One arginine stands out on the surface this binder has to cover: it follows directly after a proline at the start of a target helix, and it offers both a long, greasy stem and a positive charge. It belongs to phosphoglycolate phosphatase from Hyphomicrobiales, an enzyme that removes the phosphate from phosphoglycolate. The binder is a small helical protein of 63 residues. Every structure described here, and every gain, loss or tie, comes from computation; none has been measured in the laboratory.

Target sequence: MPAPLAIFDLDGTLIDTAPDLIASLNHAIAPVGLAPYGVEDTKTLVGRGVRVMIERAFEHRDRSLDEDTFDACFERFSEHYRAGIPGESRPYPGIVAALDRLKSAGFDLAVCTNKRESFTMPLLDALDLTGYFTTITGGDTFVFRKPDPRHVLETIARASGDVANAVMVGDSSNDIDAGKGAGAATIAVTFGYADRPVTDMAADRMISHFDELTPDLARAVIARQ

Starting binder sequence: VYYDSDEDQREEVRRARAFYEEELRSTGDPDAAARAVIERFFGPEYVDRLSPEFVLFWFERNS

Here is the predicted structure of the unmutated complex.
């Protein structure tokens, strides 16, 4: 029987990355004359990857976006973001202790993020988190990504896990929709970048701090499905 | 292929919903129509890995 698997989103779940994402977005859009965004705009911009973030940035300013302009913004964003890693990005309180507890209890751990692999890997390395995860899948690992449940299904497959013995932990409807669609148990965190009220996501459980994420909780949530 | 933008996703869901409604009209079976959507829009390898309930949820969340 495969080990139980806990799967985590990165931005707004494992790591508070919003200040760095917004800074790199502002760097990317300044040459084309878009007014800057603040961290208070995170929930409307972040969660579906950099392409969607840039598209929304233009849409929110009623600006059209052609492919050449998009490519230039994407390049500026990417150079700035990578050069700044880890910047001000920090793990959320309690996450390291939670990962330690889950591993000690026999869980395998994975990352399933819409963040590109080329941003994900250096960030996890810089924050000393990579070693916890047997599998890390990014927004460009497959031709599909959250909320498409195939992102979760294929992450589980790479981890040699069983969807019936897995829990998806995330902060937004992308995570909960993907987890539920895959048939995995779901835990929503209340402190991330939720795109709608967390209570409306229909996650199997809500937590407000990683101290609540114990092996017993994870097993209980998995067992209920 | 892939869906890189919010507009691309909404357009794909519109196509999938139209396909579902035609399959439902033809068969009278909501589960069969949903499985046809899975096969067509996600791939035949996912017919037994995604549920019919997921399809209706997907439509709702992207309408």
């Amino acid at each position: 029987m495969p080990a139980p698997l806990a799967i985590f989103d990165l931005d707004g779940t494992l790591i508070d990355t919003a200040p760095d994402l917004i800074a790199s977005l502002n760097h990317a859009i300044a040459p084309v004359g878009l007014a800057p965004y603040g961290v208070e705009d995170t929930k409307t911009l972040v969660g579906r990857g950099v392409r969607v973030m840039i598209e929304r940035a233009f849409e929110h300013r009623d600006r059209s976006l052609d492919e050449d302009t998009f490519d230039a913004c994407f390049e500026r964003f990417s150079e700035h973001y990578r050069a700044g890693i880890p910047g001000e990005s920090r793990p959320y309180p309690g996450i390291v202790a939670a990962l330690d507890r889950l591993k000690s209890a026999g869980f395998d751990l994975a990352v399933c993020t819409n963040k590109r692999e080329s941003f994900t890997m250096p960030l996890l390395d810089a924050l000393d988190l990579t070693g916890y995860f047997t599998t890390i899948t990014g927004g460009d690992t497959f031709v599909f990504r959250k909320p498409d449940p195939r992102h979760v299904l294929e992450t589980i497959a790479r981890a040699s896990g069983d969807v019936a013995n897995a829990v998806m932990v995330g902060d937004s409807s992308n995570d909960i929709d993907a987890g539920k669609g895959a048939g995995a148990a779901t835990i929503a965190v209340t402190f991330g970048y939720a795109d709608r009220p967390v209570t409306d996501m229909a996650a199997d459980r809500m937590i407000s701090h990683f101290d609540e994420l114990t092996p017993d909780l994870a097993r209980a949530v998995i067992a209920r499905q | 292929v892939y869906y890189d933008s919010d507009e691309d996703q909404r357009e794909e869901v519109r196509r999938a919903r139209a396909f579902y409604e035609e399959e439902l009209r033809s068969t009278g079976d909501p589960d069969a129509a949903a499985r046809a959507v899975i096969e067509r829009f996600f791939g035949p390898e996912y017919v037994d890995r995604l549920s019919p309930e997921f399809v209706l949820f997907w439509f709702e969340r992207n309408s």

The arginine is the target's R150, with P149 just before it and L153 and E154 a little further along the same helix. More positive charge lies around it, in R48, R51, R56, R145 and R196, while D177 and G181 sit on a neighbouring helix. In the starting model, the binder's F42 and Y46 lie against R150, R49 pairs with E154, L50 and F54 cover P149, D6 pairs with R48 and R56, and R61 pairs with D177.

What happens if the binder's E23, on helix 1, becomes alanine? E23A is predicted to bind about as tightly as the starting design, which remains the best design so far. Neither the glutamate nor the alanine has a lasting contact with the target, so the substitution removes a charge where the interface doesn't use one. The model does show the binder's Q9 gaining a hydrogen bond to R48, but with no clear effect on the outcome.

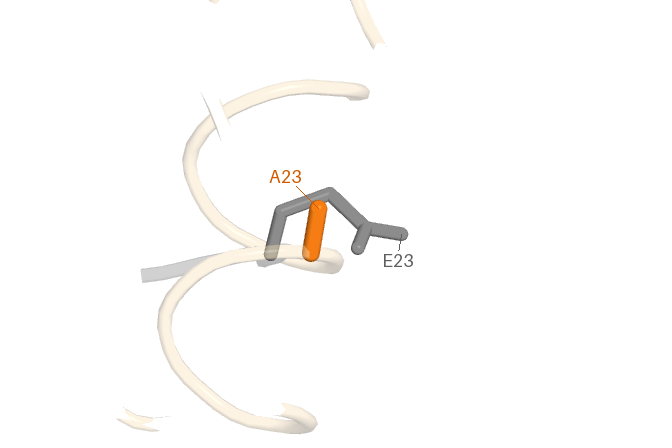
Close-up of E23A, with the old side chain in gray and the new one in orange; no target residue, which would be blue, is close enough to be drawn. Only one of the repeated predictions is pictured each time, with dashes for its possible hydrogen bonds; some don't hold up in repeat predictions, and the text doesn't count them.

What if two positions change together, F42I on helix 2 and R61Q on helix 4? The pair is predicted to bind far more weakly, and the best design so far stays as it was. F42 had been resting on R150, with its backbone hydrogen-bonded to the same residue. R61 had a salt bridge to D177 and a hydrogen bond to S173. The variant has no reliable modelled placement on the target, so its new contacts can't be read. Losing an aromatic ring and a positive charge may both matter, but this step can't divide the blame.

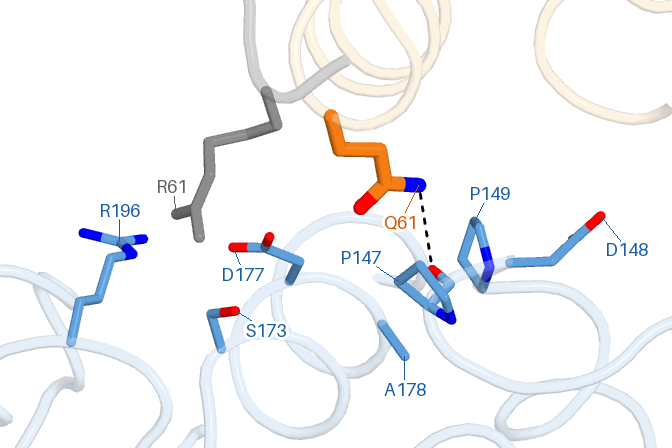
Close-up of R61Q, with target residues including S173, D177 and R196.

How does the design respond to Y46D on helix 3 combined with F54A on helix 4? This is a much poorer predicted binder, and it is set aside. Y46 had covered R150 and L153 and hydrogen-bonded to E154, while F54 had covered P149 and G181. The model no longer places the binder with any certainty. One plausible reason is that an aspartate at 46 brings negative charge near the target's E154, but the loss of F54's ring could count just as much.

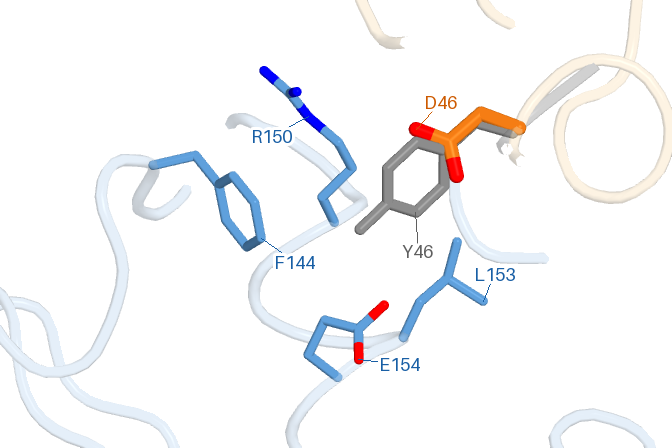
Close-up of Y46D, laid onto the earlier design's pose, with target residues F144, R150, L153 and E154.

Does a single added hydroxyl matter at position 42, in the substitution F42Y? It is predicted to impair binding, by a plain margin rather than a large one, so F42 stays. The tyrosine keeps both the contact with R150 and the backbone hydrogen bond to it. The one listed loss is elsewhere, where the binder's R49 no longer touches L153. These contacts don't fully explain the result; perhaps the extra polar group is poorly accommodated.

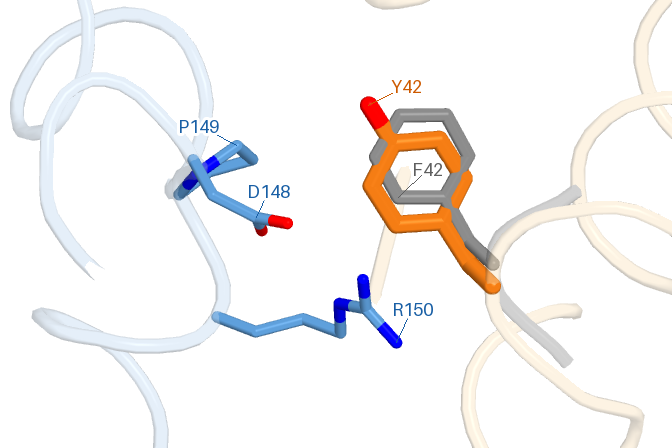
Close-up of F42Y, with target residues D148, P149 and R150.

What follows from D6H on helix 1 together with R61W on helix 4? Predicted binding falls by a large margin, and neither substitution is kept. D6 had formed salt bridges with R48 and R56, and R61 had formed one with D177. Histidine can't supply the aspartate's negative charge, nor tryptophan the arginine's positive one, so both ends of the interface probably lose charge pairing. The modelled placement is unreliable, and the two effects remain entangled.

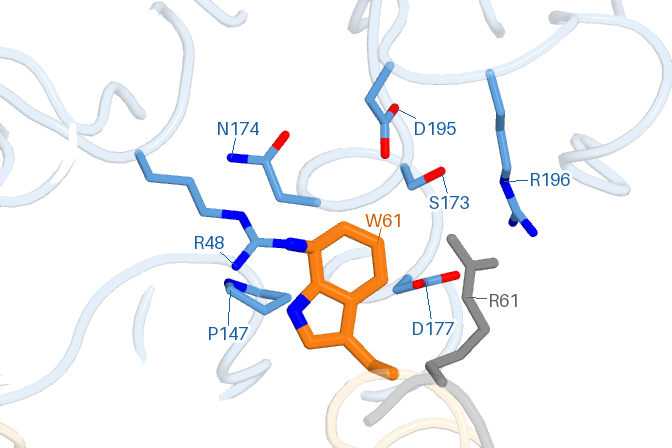
Close-up of R61W, with target residues including R48, S173, D177 and R196.

Can helix 3 do without both Y46 and R49, replaced as Y46Q and R49I? The double variant is predicted to bind about as tightly as the best design so far, which is nevertheless the one carried forward. The binder now settles on the target in another way. Q46 lies against V143 instead of R150 and L153, and I49 meets F142, with its backbone hydrogen-bonded to R158, instead of pairing with E154. A new set of contacts seems to make up for the old one, so the tie doesn't show that Y46 and R49 are idle in the original arrangement.

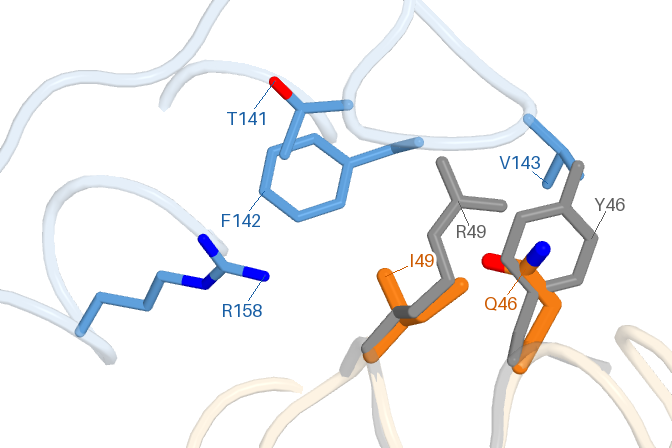
Close-up of R49I and Y46Q, with the old binder laid onto the new pose and target residues T141, F142, V143 and R158.

What does reversing the charge at position 61 do, in R61D alone? The variant is predicted to bind far more weakly, and R61 is retained. The arginine had been paired with D177; the aspartate faces that same acid with a like charge. It does gain a salt bridge with R196, yet the binder shifts, and R49 and F57 lose their contacts with L153 and D177. Repulsion between the two acids is the likely cause, and the new pairing doesn't appear to offset it.

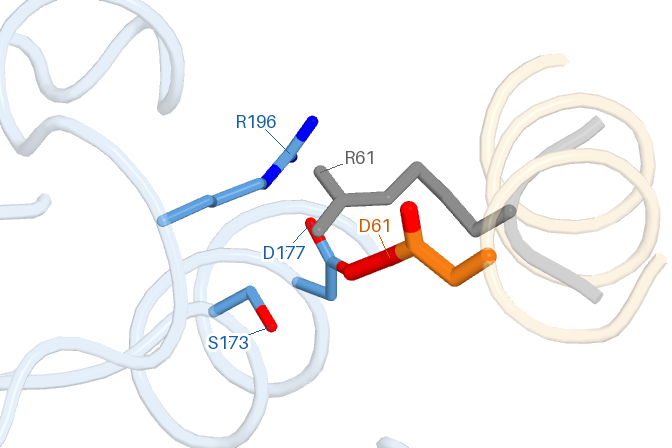
Close-up of R61D, with target residues S173, D177 and R196.

And if the charge at 61 is removed rather than reversed, as in R61I? This too is a poorer predicted binder, though the drop is plain rather than large, and the best design so far is unchanged. I61 still touches D177, but the salt bridge and the hydrogen bond to S173 are gone. Elsewhere, the binder's Y2 picks up a contact with V143. An uncharged side chain beside an acid probably gives up attraction without adding repulsion, which would fit the smaller loss.

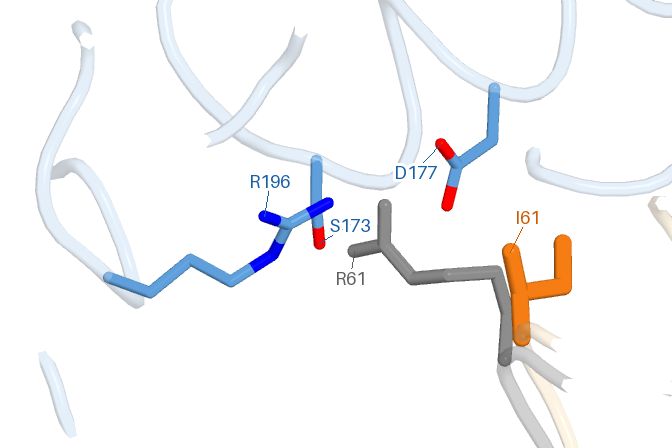
Close-up of R61I, with target residues S173, D177 and R196.

What becomes of helix 3 when it carries Y46N and R49E? Binding is predicted to be impaired severely, and both original residues remain. Y46 had covered R150 and L153 and hydrogen-bonded to E154, the same acid that R49 paired with. No dependable placement emerges for the variant. A glutamate at 49 would put a negative charge where a positive one had met E154, a likely problem, though the loss of the tyrosine ring can't be separated from it.

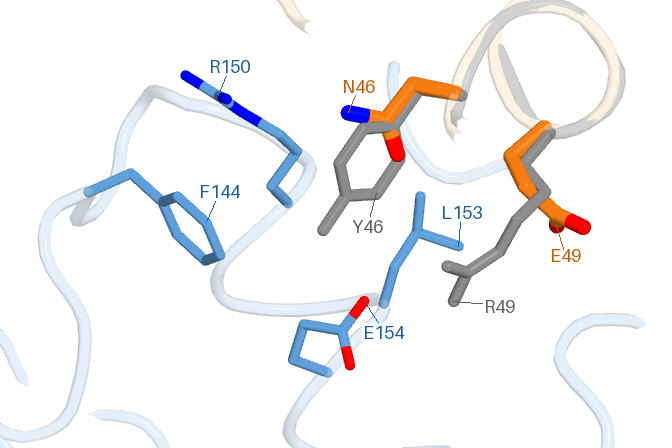
Close-up of Y46N and R49E, laid onto the earlier design's pose, with target residues F144, R150, L153 and E154.

How does the design fare with F19V on helix 1 and L50M in the loop before helix 4? The pair is predicted to bind more tightly, and it becomes the best design so far, so both substitutions are carried forward. Residue 19 has no lasting contact with the target before or after. M50 keeps the contact with P149 but drops the one with L153. Next to it, the binder's S51 gains a contact and a backbone-to-backbone hydrogen bond with G181, while R49 and F57 lose contacts with L153 and D177. The bond to G181 may help, but the two substitutions are not tested apart.

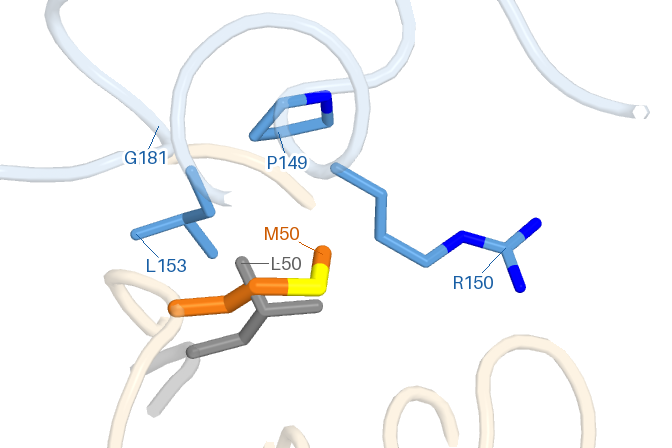
Close-up of L50M, with target residues P149, R150, L153 and G181.

From this new baseline, what do V1S, at the start of the chain, and M50Y bring? They give a far poorer predicted binder, and M50 stays. V1 had no steady contact to lose, whereas M50 had been lying against P149. The variant's placement is too uncertain to read. The bulky, rigid ring of tyrosine may not suit the space that methionine fills, although V1S changes at the same time.

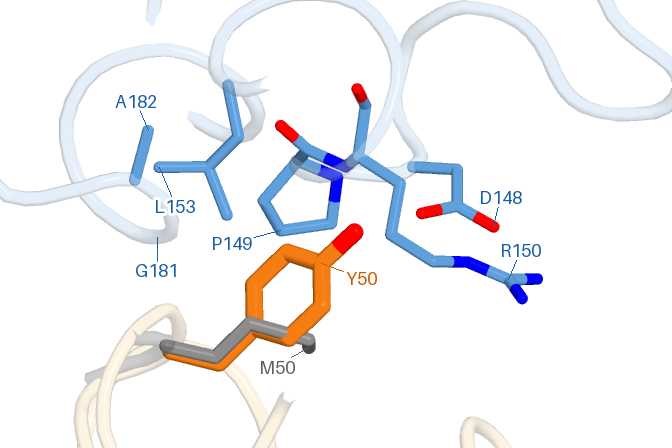
Close-up of M50Y, laid onto the earlier design's pose, with target residues including P149, R150, L153 and G181.

Is the ring of Y3, in the loop before helix 1, needed, or will Y3T do? Predicted binding stays about the same, and the best design so far keeps its tyrosine. Y3 had hydrogen-bonded to R51 and rested on R51 and F70; T3 is smaller and only grazes R145. Meanwhile the neighbouring D4 forms a salt bridge with R145. That new charge pairing may compensate for the lost tyrosine contacts.

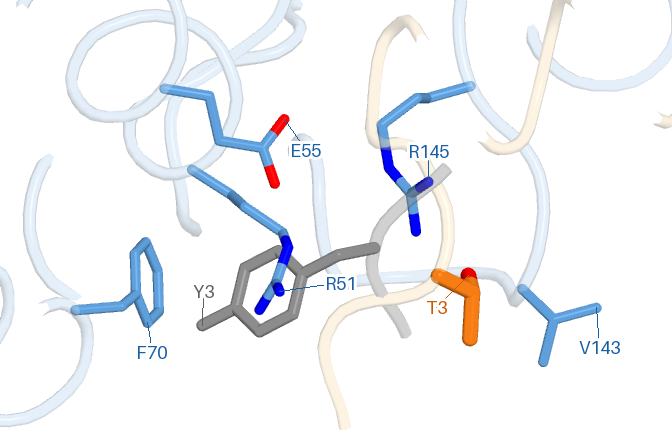
Close-up of Y3T, with target residues R51, E55, F70, V143 and R145.

What is the effect of F54N, a lone substitution on helix 4? It is predicted to bind far more weakly, so F54 is kept. In the current best design the phenylalanine covers P147, P149 and G181. With asparagine the modelled placement is lost. A small polar side chain is a poor stand-in for a broad greasy ring against two prolines, and here no second substitution clouds the reading.

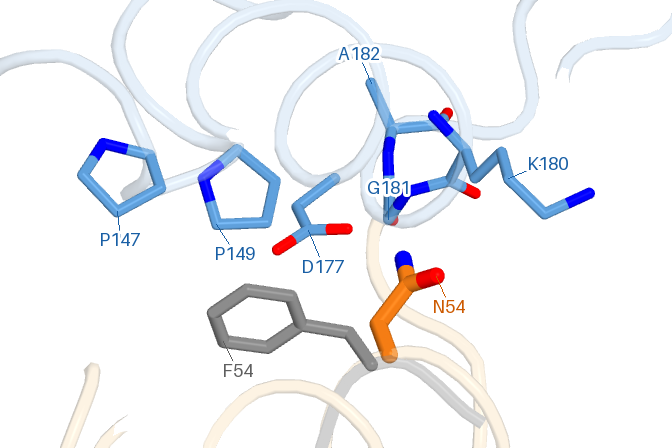
Close-up of F54N, laid onto the earlier design's pose, with target residues including P147, P149, D177 and G181.

Would leucine serve better at that position, in a variant that joins F54L to S51E? Together they are predicted to impair binding by a large margin, and the best design so far stands. S51 had touched G181 and shared a backbone hydrogen bond with it; F54 had covered the prolines. Neither set of contacts can be traced in the variant, which has no trustworthy placement. Leucine is greasy but lacks the flat ring, and glutamate adds bulk and charge beside G181; either could be responsible.

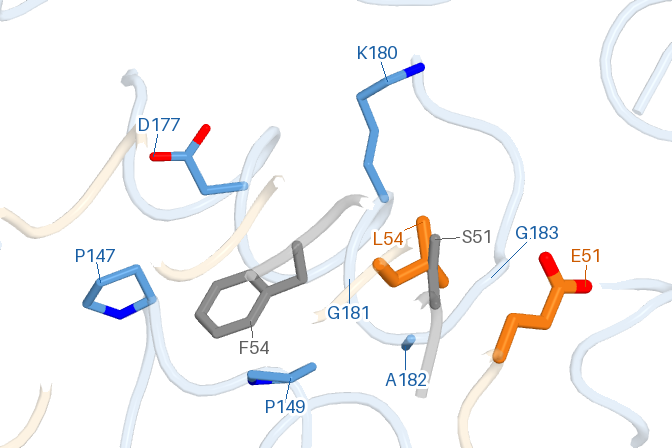
Close-up of F54L and S51E, with target residues including P147, P149, D177 and G181.

What if Y3N is paired with F54D? The result is a much weaker predicted binder, and neither change is adopted. Y3 had met R51 and F70, and F54 the two prolines and G181. Again the model finds no firm placement. Since F54N alone has a similarly large cost, the aspartate at 54, polar and charged, is a reasonable suspect, but Y3N can't be cleared.

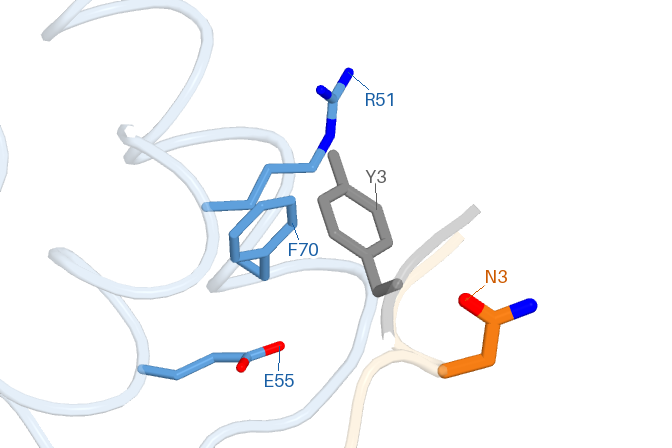
Close-up of Y3N, laid onto the earlier design's pose, with target residues R51, E55 and F70.

Is a ring also required one helical turn along, or can F57 become isoleucine? F57I is predicted to improve binding, and it joins F19V and L50M in the best design so far. F57 had made only marginal contact with D177 and K180, whereas I57 settles firmly against D177. In addition, the backbone of Y3 gains a hydrogen bond to R51. The smaller, branched side chain probably fits this spot more closely than the ring did.

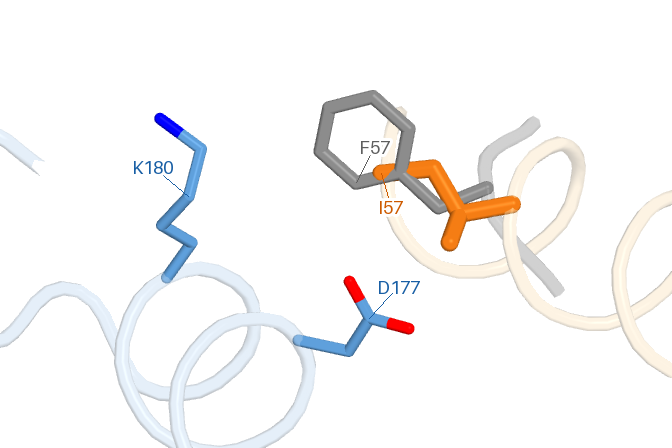
Close-up of F57I, with target residues D177 and K180.

With those three substitutions in place, does E23A behave differently? It is predicted to bind about as tightly as the best design so far, which keeps its glutamate. As before, residue 23 has no lasting contact with the target in either form. The hydrogen bond from Y3's backbone to R51 disappears in the model, but without a visible cost, so that bond is probably not decisive.

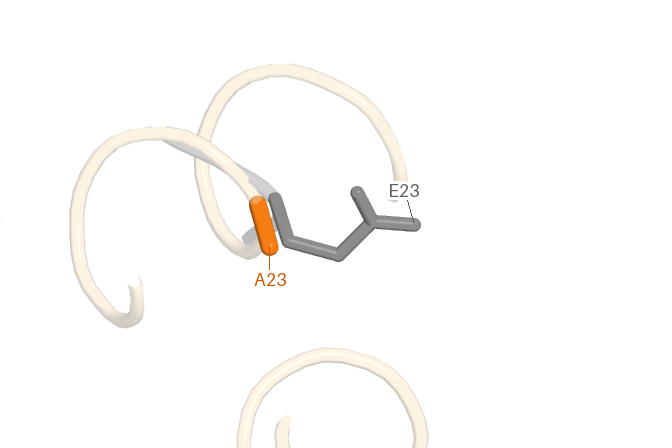
Close-up of E23A; no target residue is close enough to be drawn.

The overall best is therefore the starting binder with F19V, L50M and F57I, and it is predicted to bind far more tightly than the start.

Final binder sequence: VYYDSDEDQREEVRRARAVYEEELRSTGDPDAAARAVIERFFGPEYVDRMSPEFVLIWFERNS

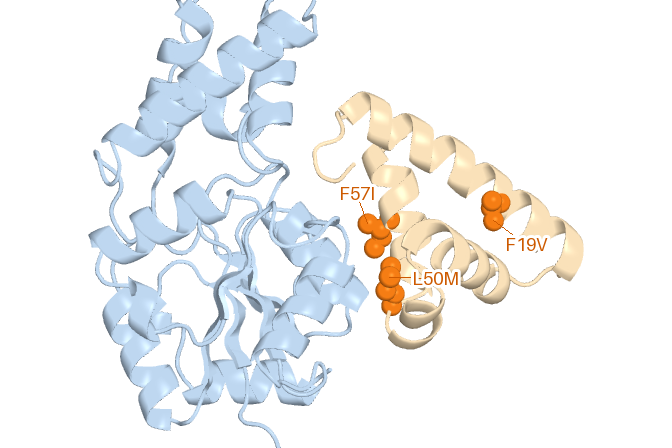
The whole final complex, with the target in pale blue, the binder in pale orange and the side chains that differ from the start shown as orange spheres.

What, then, does this target want from a binder? The predictions favor a greasy centre with charges matched around it. At the centre, F54 covers P147 and P149 and reaches D177 and G181. Asparagine alone is costly there, and alanine, leucine and aspartate all appear in failing pairs, so a phenylalanine is the safest choice. F42, lying on D148 and R150, also looks best left as it is: even tyrosine carries a predicted cost, and isoleucine fails in company with R61Q.

Greasy doesn't always mean aromatic. Position 57 favors isoleucine over phenylalanine beside D177. Position 50 seems to suit a slim, flexible methionine against P149, and tyrosine looks unwelcome, though both of those substitutions were tried with a partner. The neighbouring S51, which meets G181, is best kept small, with the same reservation about S51E.

Charge needs to oppose charge. R61 answers D177, and the single substitutions there are the clearest lesson: losing the charge is predicted to hurt, and reversing it to hurt much more. D6 answers R48 and R56, and R49 answers E154, which Y46 also hydrogen-bonds while covering R150 and L153. These three deserve to be kept, but with less certainty, because none was tested alone, and one double change on helix 3 holds its own by settling differently on the target.

Some positions leave room. Y3 tolerates threonine, and E23 tolerates alanine in both backgrounds. What to avoid, above all, is an acid facing D177 or E154, or a small or polar side chain where F54 meets the prolines.